# Designing a minibinder for a UPF0235 protein

The target was the UPF0235 protein E6I44_11725 from a Chloroflexota bacterium. Its site spanned a strand and the neighbouring helices and loops, mixing basic side chains with nonpolar ones.

Target sequence: MLALRRDGERVTFTIRVTSRAAANSVGGERDGALLVRVSAPPVEGKANRAVIVLLAEALGLPKSAVRVERGTTARTKRVSVPRDAEAALQRLTK

Starting binder, a helical protein of 63 residues: SPAEREREARRLVREADRMLDAGTLTLAQLRELAARFGDIEVVIGLRQYAMLTMGITPEELNQ

Predicted structure:
Amino acid sequence: MLALRRDGERVTFTIRVTSRAAANSVGGERDGALLVRVSAPPVEGKANRAVIVLLAEALGLPKSAVRVERGTTARTKRVSVPRDAEAALQRLTK
Amino acid sequence: SPAEREREARRLVREADRMLDAGTLTLAQLRELAARFGDIEVVIGLRQYAMLTMGITPEELNQ
């Protein structure tokens, strides 16, 4: 049950990030948040960049289409993507 | 027109994304795009990704 907010041409959702993981991956859901694992260290800029790259790849989006809206220093982050990507996003939670 | 402006911004963002991947986008190019089109959604996203990739701060971008 991924918590989604539809706002015009974008959807916003929560991710929970595990840094220093063995490999980059995205998938699954816990407590309304999409689970994201990145090998990058938990340094704000590096983790956020890795999240953008991983989600863009997983959703078939340009990197510029993925934004970290809130929680740039936190493991729990608010992210937005184009509304067109909602179906692909929901498939990642399965 | 607003539609023409958005189409141009989207074209420029596609070019900038390509330049970022190649490591050839400059701070001056990013500043110009942000100055001309900074209110357009696709440019807002490019700005964030470019800043993270290039290691620049909002202060540096706005100089």
């Amino acid at each position: 049950m991924l918590a989604l907010r539809r706002d015009g041409e974008r959807v916003t959702f929560t991710i929970r990030v595990t840094s220093r993981a063995a490999a980059n991956s995205v998938g699954g859901e816990r407590d309304g948040a999409l689970l994201v694992r990145v090998s990058a260290p938990p340094v704000e800029g590096k983790a956020n960049r890795a999240v953008i790259v991983l989600l863009a790849e997983a959703l078939g989006l340009p990197k510029s289409a993925v934004r970290v809206e809130r929680g740039t220093t936190a493991r729990t982050k608010r992210v937005s993507v184009p509304r067109d990507a909602e179906a692909a996003l929901q498939r990642l939670t399965k | 027109s607003p539609a023409e402006r958005e189409r141009e911004a989207r074209r420029l963002v596609r070019e900038a994304d390509r330049m970022l991947d190649a490591g050839t986008l400059t701070l001056a190019q990013l500043r110009e795009l942000a100055a001309r089109f900074g209110d357009i959604e696709v440019v807002i996203g490019l700005r964030q990704y470019a800043m993270l990739t290039m290691g620049i701060t909002p202060e540096e971008l706005n100089q």

All structures and effects on binding here came from a prediction model, not from laboratory tests.

The binder's first helix faced target K63 and S64, while its third ran past target R67, V68, I52 and R49. Each candidate was made from the running best and compared with it. Mutations always refer to the binder, and target residues are marked as such.

## G45->T + Q48->R + L52->D

These mutations were predicted to be very harmful, leaving no reliable pose. Q48 had hydrogen-bonded to the backbone of target V68, and L52 had rested against target G45, N48 and R49. Arginine may have been repelled by target R67, while aspartate offered less nonpolar surface.

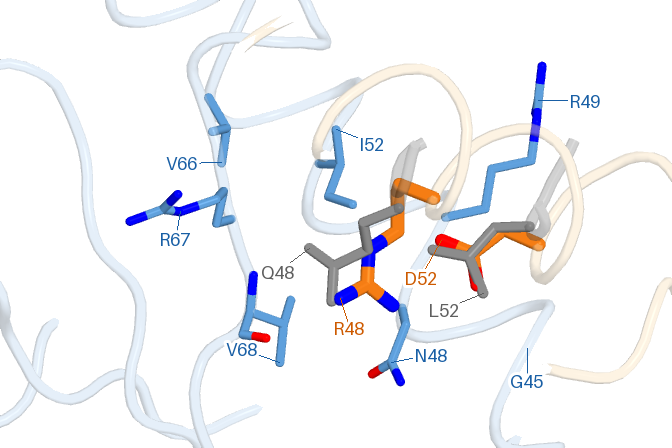
Q48->R + L52->D overlaid on the earlier pose near target R49, R67 and V68, with old side chains gray, new ones orange and target residues blue. Only one of the repeated predictions is pictured each time, with dashes for its possible hydrogen bonds; the description keeps to bonds found in a majority of the models.

## D21->S + G45->I + L46->H

This candidate was far less likely to bind, by the model, and its placement was uncertain. Serine could not keep D21's salt bridge to target K63. Isoleucine may also have crowded the spot where binder G45 grazed target S64 and R67.

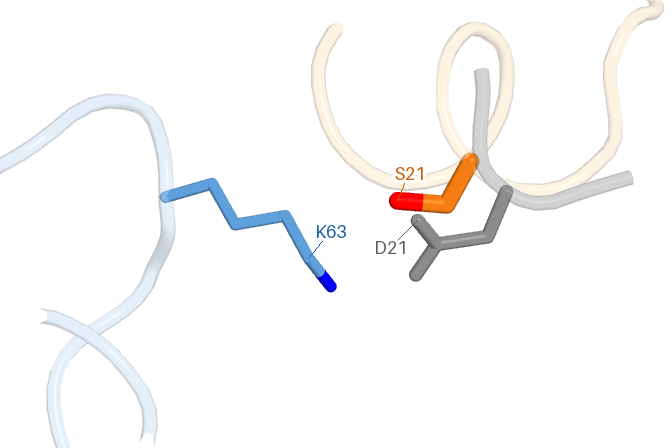
D21->S beside target K63, overlaid on the earlier pose.

## V13->Y + Q48->I + T53->E

The trio was predicted to weaken binding sharply, and no convincing complex emerged. Isoleucine's side chain could not reproduce Q48's hydrogen bond to target V68. Glutamate might have paired with target R49, T53's former partner, but no benefit was apparent.

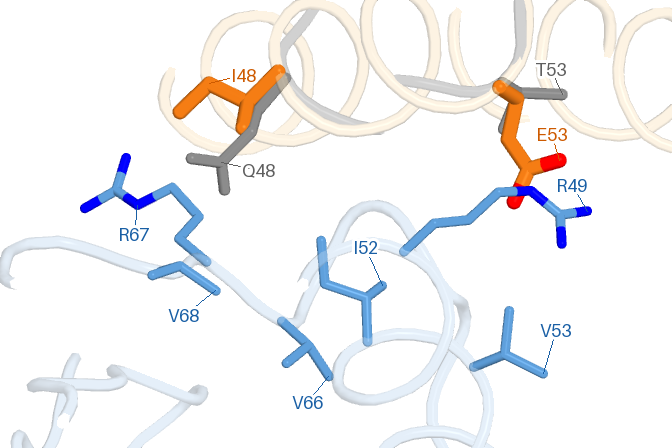
Q48->I + T53->E near target R49 and V68, overlaid on the earlier pose.

## R10->K + V13->A + Q48->N

This combination was predicted to be helpful and became the running best. Asparagine, one carbon shorter than glutamine, kept the hydrogen bond to target V68's backbone and now lay against target R67. Binder D17 traded its hydrogen bond to target S64 for contact with target P62, plus a salt bridge and a hydrogen bond to target K63 and its backbone.

The smaller A13 may have allowed that shift, while position 10 made no lasting contact. No mutation could be credited alone.

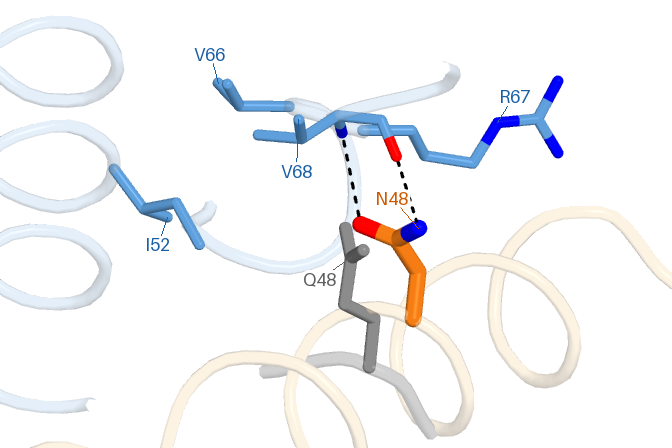
Q48->N beside target R67 and V68.

## A13->V + I44->D + N48->W

Predicted binding weakened greatly, with no dependable pose. Binder I44 and N48 had both leaned on target R67. Aspartate offered a complementary charge but less nonpolar surface, and tryptophan was probably too bulky for asparagine's place.

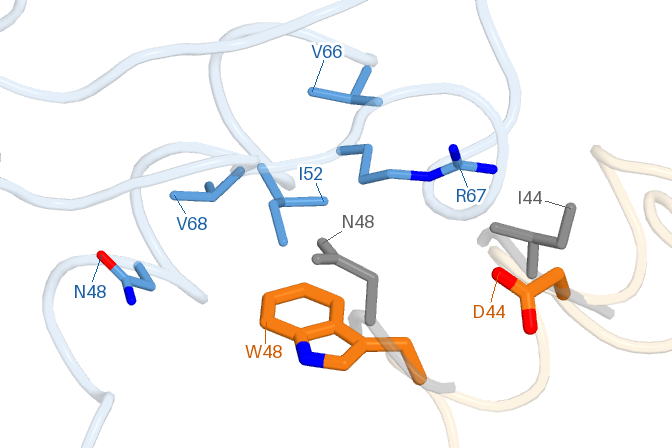
N48->W + I44->D near target R67 and V68.

## A13->E + D21->N + E41->R

The model rated this candidate much less likely to bind and could not place it securely. Asparagine removed the charge that paired with target K63. E41 had formed salt bridges with target R10 and R67, so arginine probably turned attraction into repulsion.

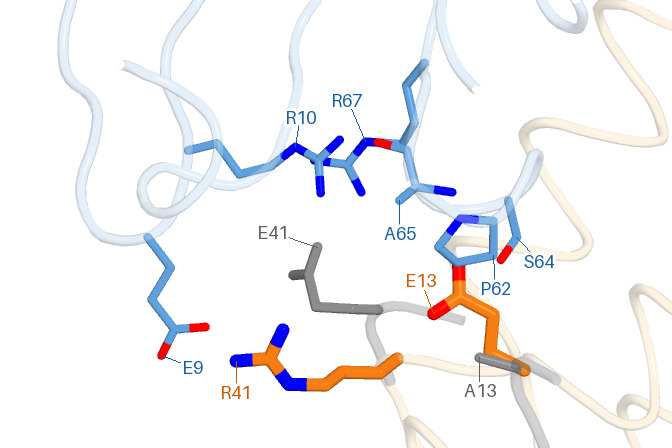
A13->E + E41->R near target R10, P62 and R67, overlaid on the earlier pose.

## L25->F + V42->D + Y49->W

These changes were predicted to be strongly harmful, and the pose became doubtful. Y49 had hydrogen-bonded to target R49 and touched target I52 and K63. Tryptophan lacked its hydroxyl and needed more room. L25 and V42 had made little or no target contact, though replacing them could have disturbed the binder's fold.

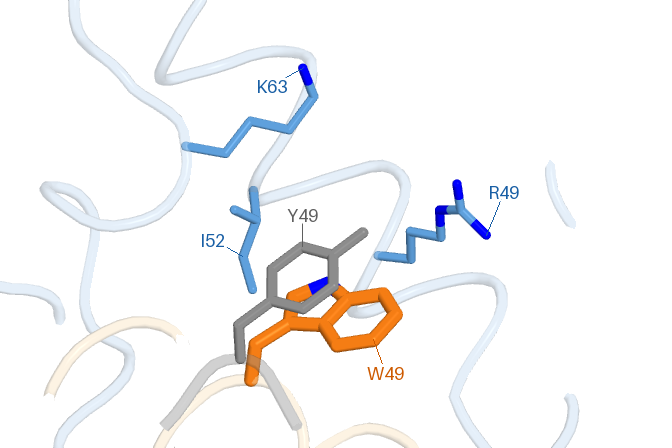
Y49->W among target R49, I52 and K63.

## V42->L + L52->V + T53->Y

Binding was predicted to weaken severely, with no trustworthy arrangement. L52 had nestled among target N48, I52, V68 and T72. Valine, which branches close to the backbone, may have fitted poorly, and tyrosine may have crowded target R49.

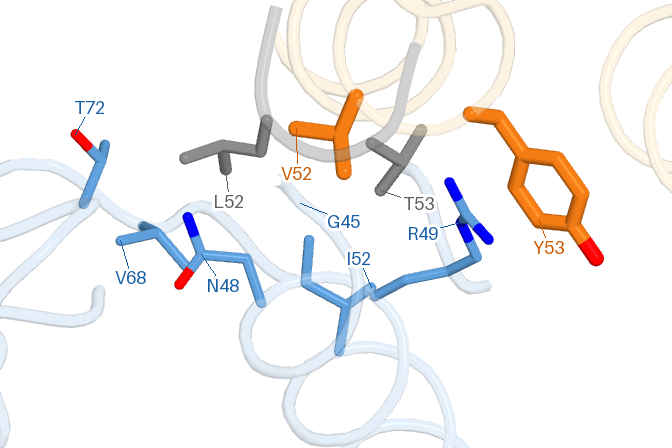
L52->V + T53->Y near target N48, R49, I52 and T72.

## D17->P + L46->Y + Y49->H

This set was far less likely to bind, by the model, which found no clear pose. Proline removed D17's charge beside target K63 and probably strained the first helix. Histidine shortened Y49's reach toward target R49.

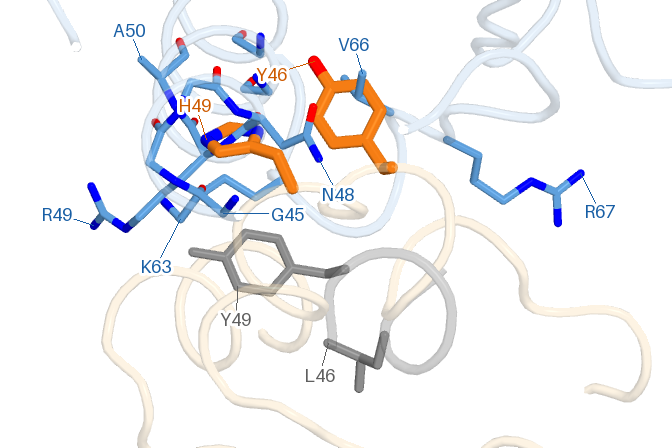
Y49->H + L46->Y near target R49, I52 and K63, overlaid on the earlier pose.

## D17->Y + I44->A + Y49->F

The predicted harm was large, and the binder's position was unresolved. The mutations removed the carboxylate facing target K63, most of the side chain against target R67, and the hydroxyl available to target R49. Any of these losses could have mattered.

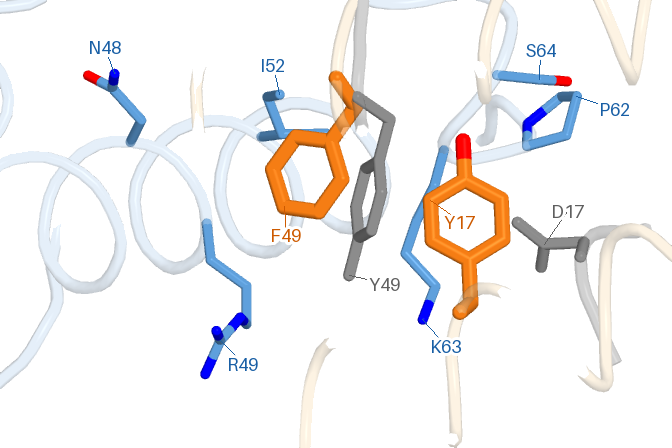
Y49->F + D17->Y near target R49, P62 and K63.

## D17->N + L20->M + L46->T

These milder substitutions were also predicted to be very harmful, giving no credible complex. Asparagine kept D17's shape but could not form its salt bridge with target K63. The other mutations altered the leucines touching target K63 and S64, so charge was only one possible cause.

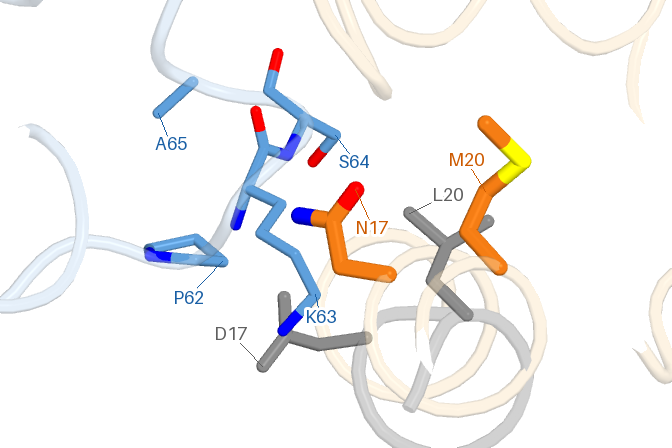
D17->N + L20->M near target P62 and K63, overlaid on the earlier pose.

## L46->F + N48->R + L52->E

The model made binding much less likely and settled on no pose. Arginine replaced a small amide beside positively charged target R67. Glutamate put a charge where L52 had touched nonpolar target I52 and V68, probably at a cost in lost hydration.

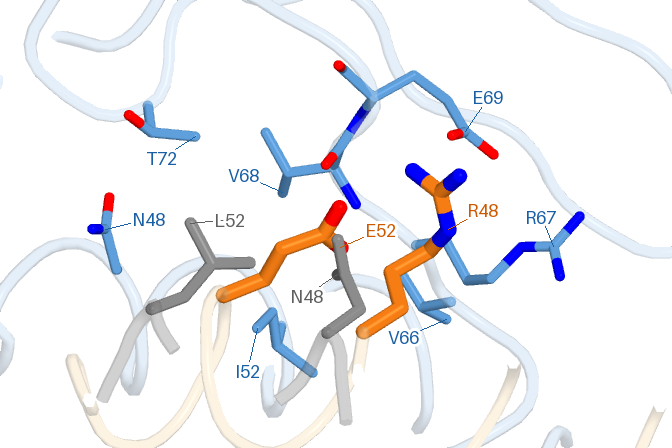
L52->E + N48->R near target I52, R67 and V68, overlaid on the earlier pose.

## E6->K + L20->I + L52->N

This candidate was predicted to strengthen binding greatly and became the running best. Like leucine, N52 touched target N48, V68 and T72, with its backbone hydrogen-bonded to target N48. It gave up contact with target I52 but added a hydrogen bond to target V68's backbone. A small neutral amide plausibly suited this strand, since it can pair with backbone groups without burying a charge.

Binder I20 stayed against target K63 and gained a hydrogen bond from its own backbone to target R49. Binder Y49 exchanged packing with target K63 for packing with target R49. K6 made no persistent contact, and the gain belonged to the set as a whole.

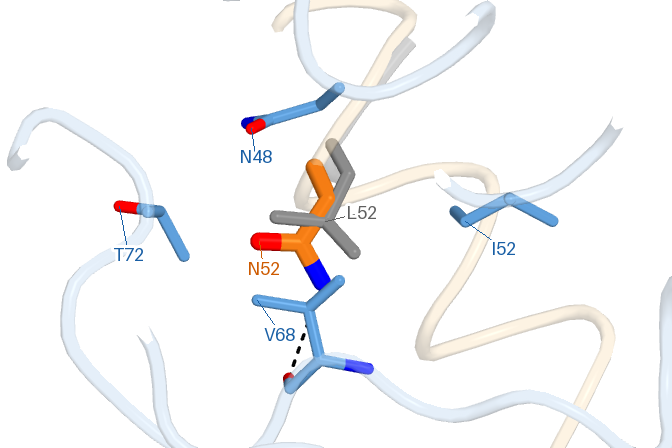
L52->N among target N48, I52, V68 and T72.

## I44->L + G45->A + Y49->M

A steep weakening of binding was predicted, without a reliable pose. Methionine lacked the ring and hydroxyl that Y49 had presented to target I52 and R49. Even alanine may have been too large at position 45, although that was never tested alone.

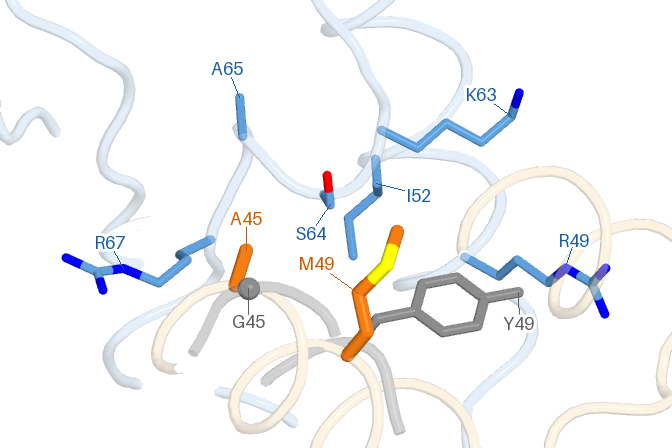
Y49->M + G45->A near target R49, I52, S64 and R67.

## A13->H + I44->Y + T53->Y

These mutations were predicted to do great harm, leaving the docking uncertain. Rings replaced the smaller binder side chains against target P62, R67, N48 and R49, and may have held the surfaces apart.

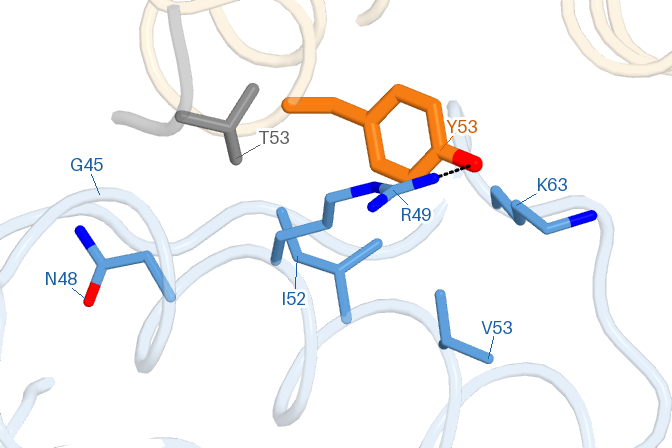
T53->Y near target N48 and R49.

## D17->E + I44->D + N48->L

By the model, this candidate was far less likely to bind and had no well-defined position. Glutamate kept D17's charge but lengthened its reach toward target K63. Leucine lacked N48's amide for bonding to target V68, and aspartate again replaced the nonpolar contact with target R67.

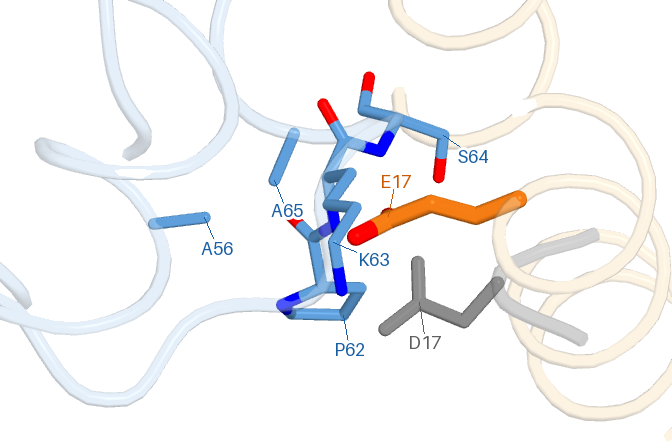
D17->E near target P62 and K63, overlaid on the earlier pose.

## I20->L + A34->R + N48->Q

This change was predicted to weaken binding, though less drastically. Q48 only brushed target V68 and E69, losing asparagine's hydrogen bond and its contact with target R67. L20 still touched target K63 but lost the backbone bond to target R49, and R34 had no steady partner. Glutamine had bonded to target V68 in the starting design, so its fit apparently depended on its neighbours.

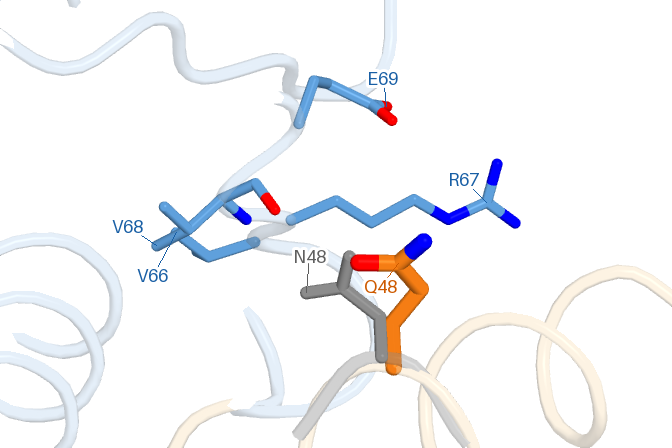
N48->Q beside target R67, V68 and E69.

## D17->Y + L46->K + N48->V

The trio was predicted to be highly harmful, and no firm pose remained. The new side chains could supply neither D17's salt bridge to target K63 nor N48's amide bond partner for target V68. Lysine also brought positive charge to an already basic surface.

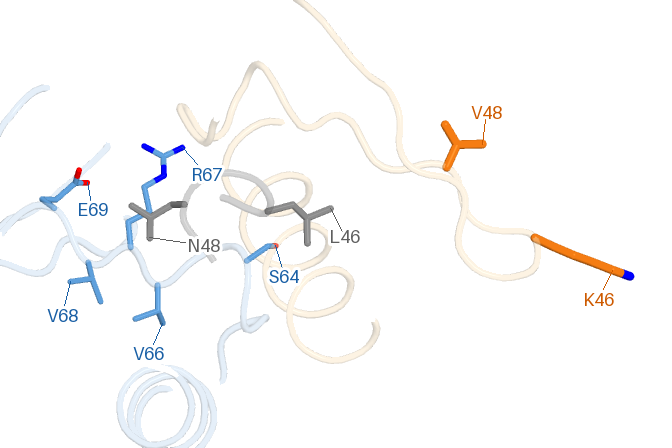
N48->V + L46->K near target S64, R67 and V68, overlaid on the earlier pose.

## I20->L + I44->A + N48->M

Binding was predicted to be much weaker, although a pose was retained. M48 touched target R67 but lost the hydrogen bond to target V68, while A44 scarcely reached target R67. L20 again lacked the bond to target R49, and binder N52 no longer packed against target V68. Together, these losses suggested a looser hold along the strand.

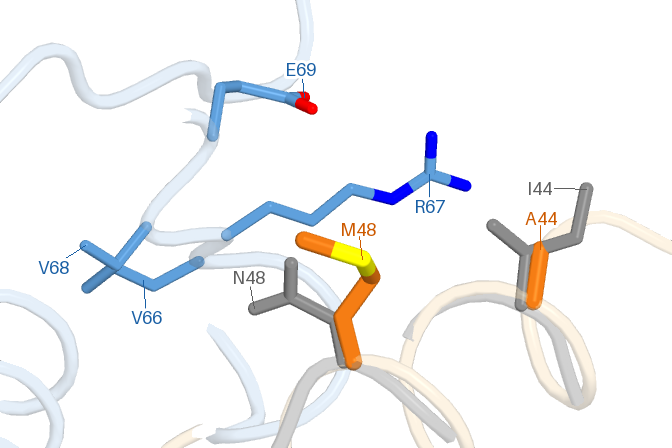
N48->M + I44->A near target R67 and V68.

## The final design

The best design overall carried R10->K + V13->A + Q48->N and E6->K + L20->I + L52->N. The model placed it confidently and rated it far more likely to bind than the start.

Final sequence: SPAERKREAKRLAREADRMIDAGTLTLAQLRELAARFGDIEVVIGLRNYAMNTMGITPEELNQ

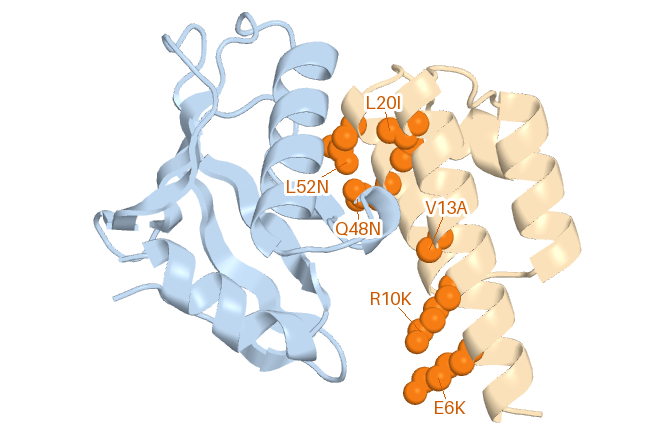
The final complex, with the target pale blue, the binder pale orange and side chains that differ from the start as orange spheres.

## What this target wants from a binder

Because mutations always came in groups, preferences at single positions remained inferences. The predictions favored short neutral amides at binder positions 48 and 52, both hydrogen-bonded to target V68's backbone. They also favored acids opposite the basic residues: binder D17 and D21 at target K63, and binder E41 at target R10 and R67.

Nonpolar contact came from binder A13 at target P62, I20 at target K63, I44 at target R67 and L46 at target S64. Binder Y49 supplied a ring and hydroxyl beside target I52 and R49, with the compact binder T53 next to target N48 and R49.

The predictions disfavored sets that removed those acids, replaced binder Y49 or I44, enlarged binder G45, put rings at positions 13 or 53, or placed charges at positions 48 or 52.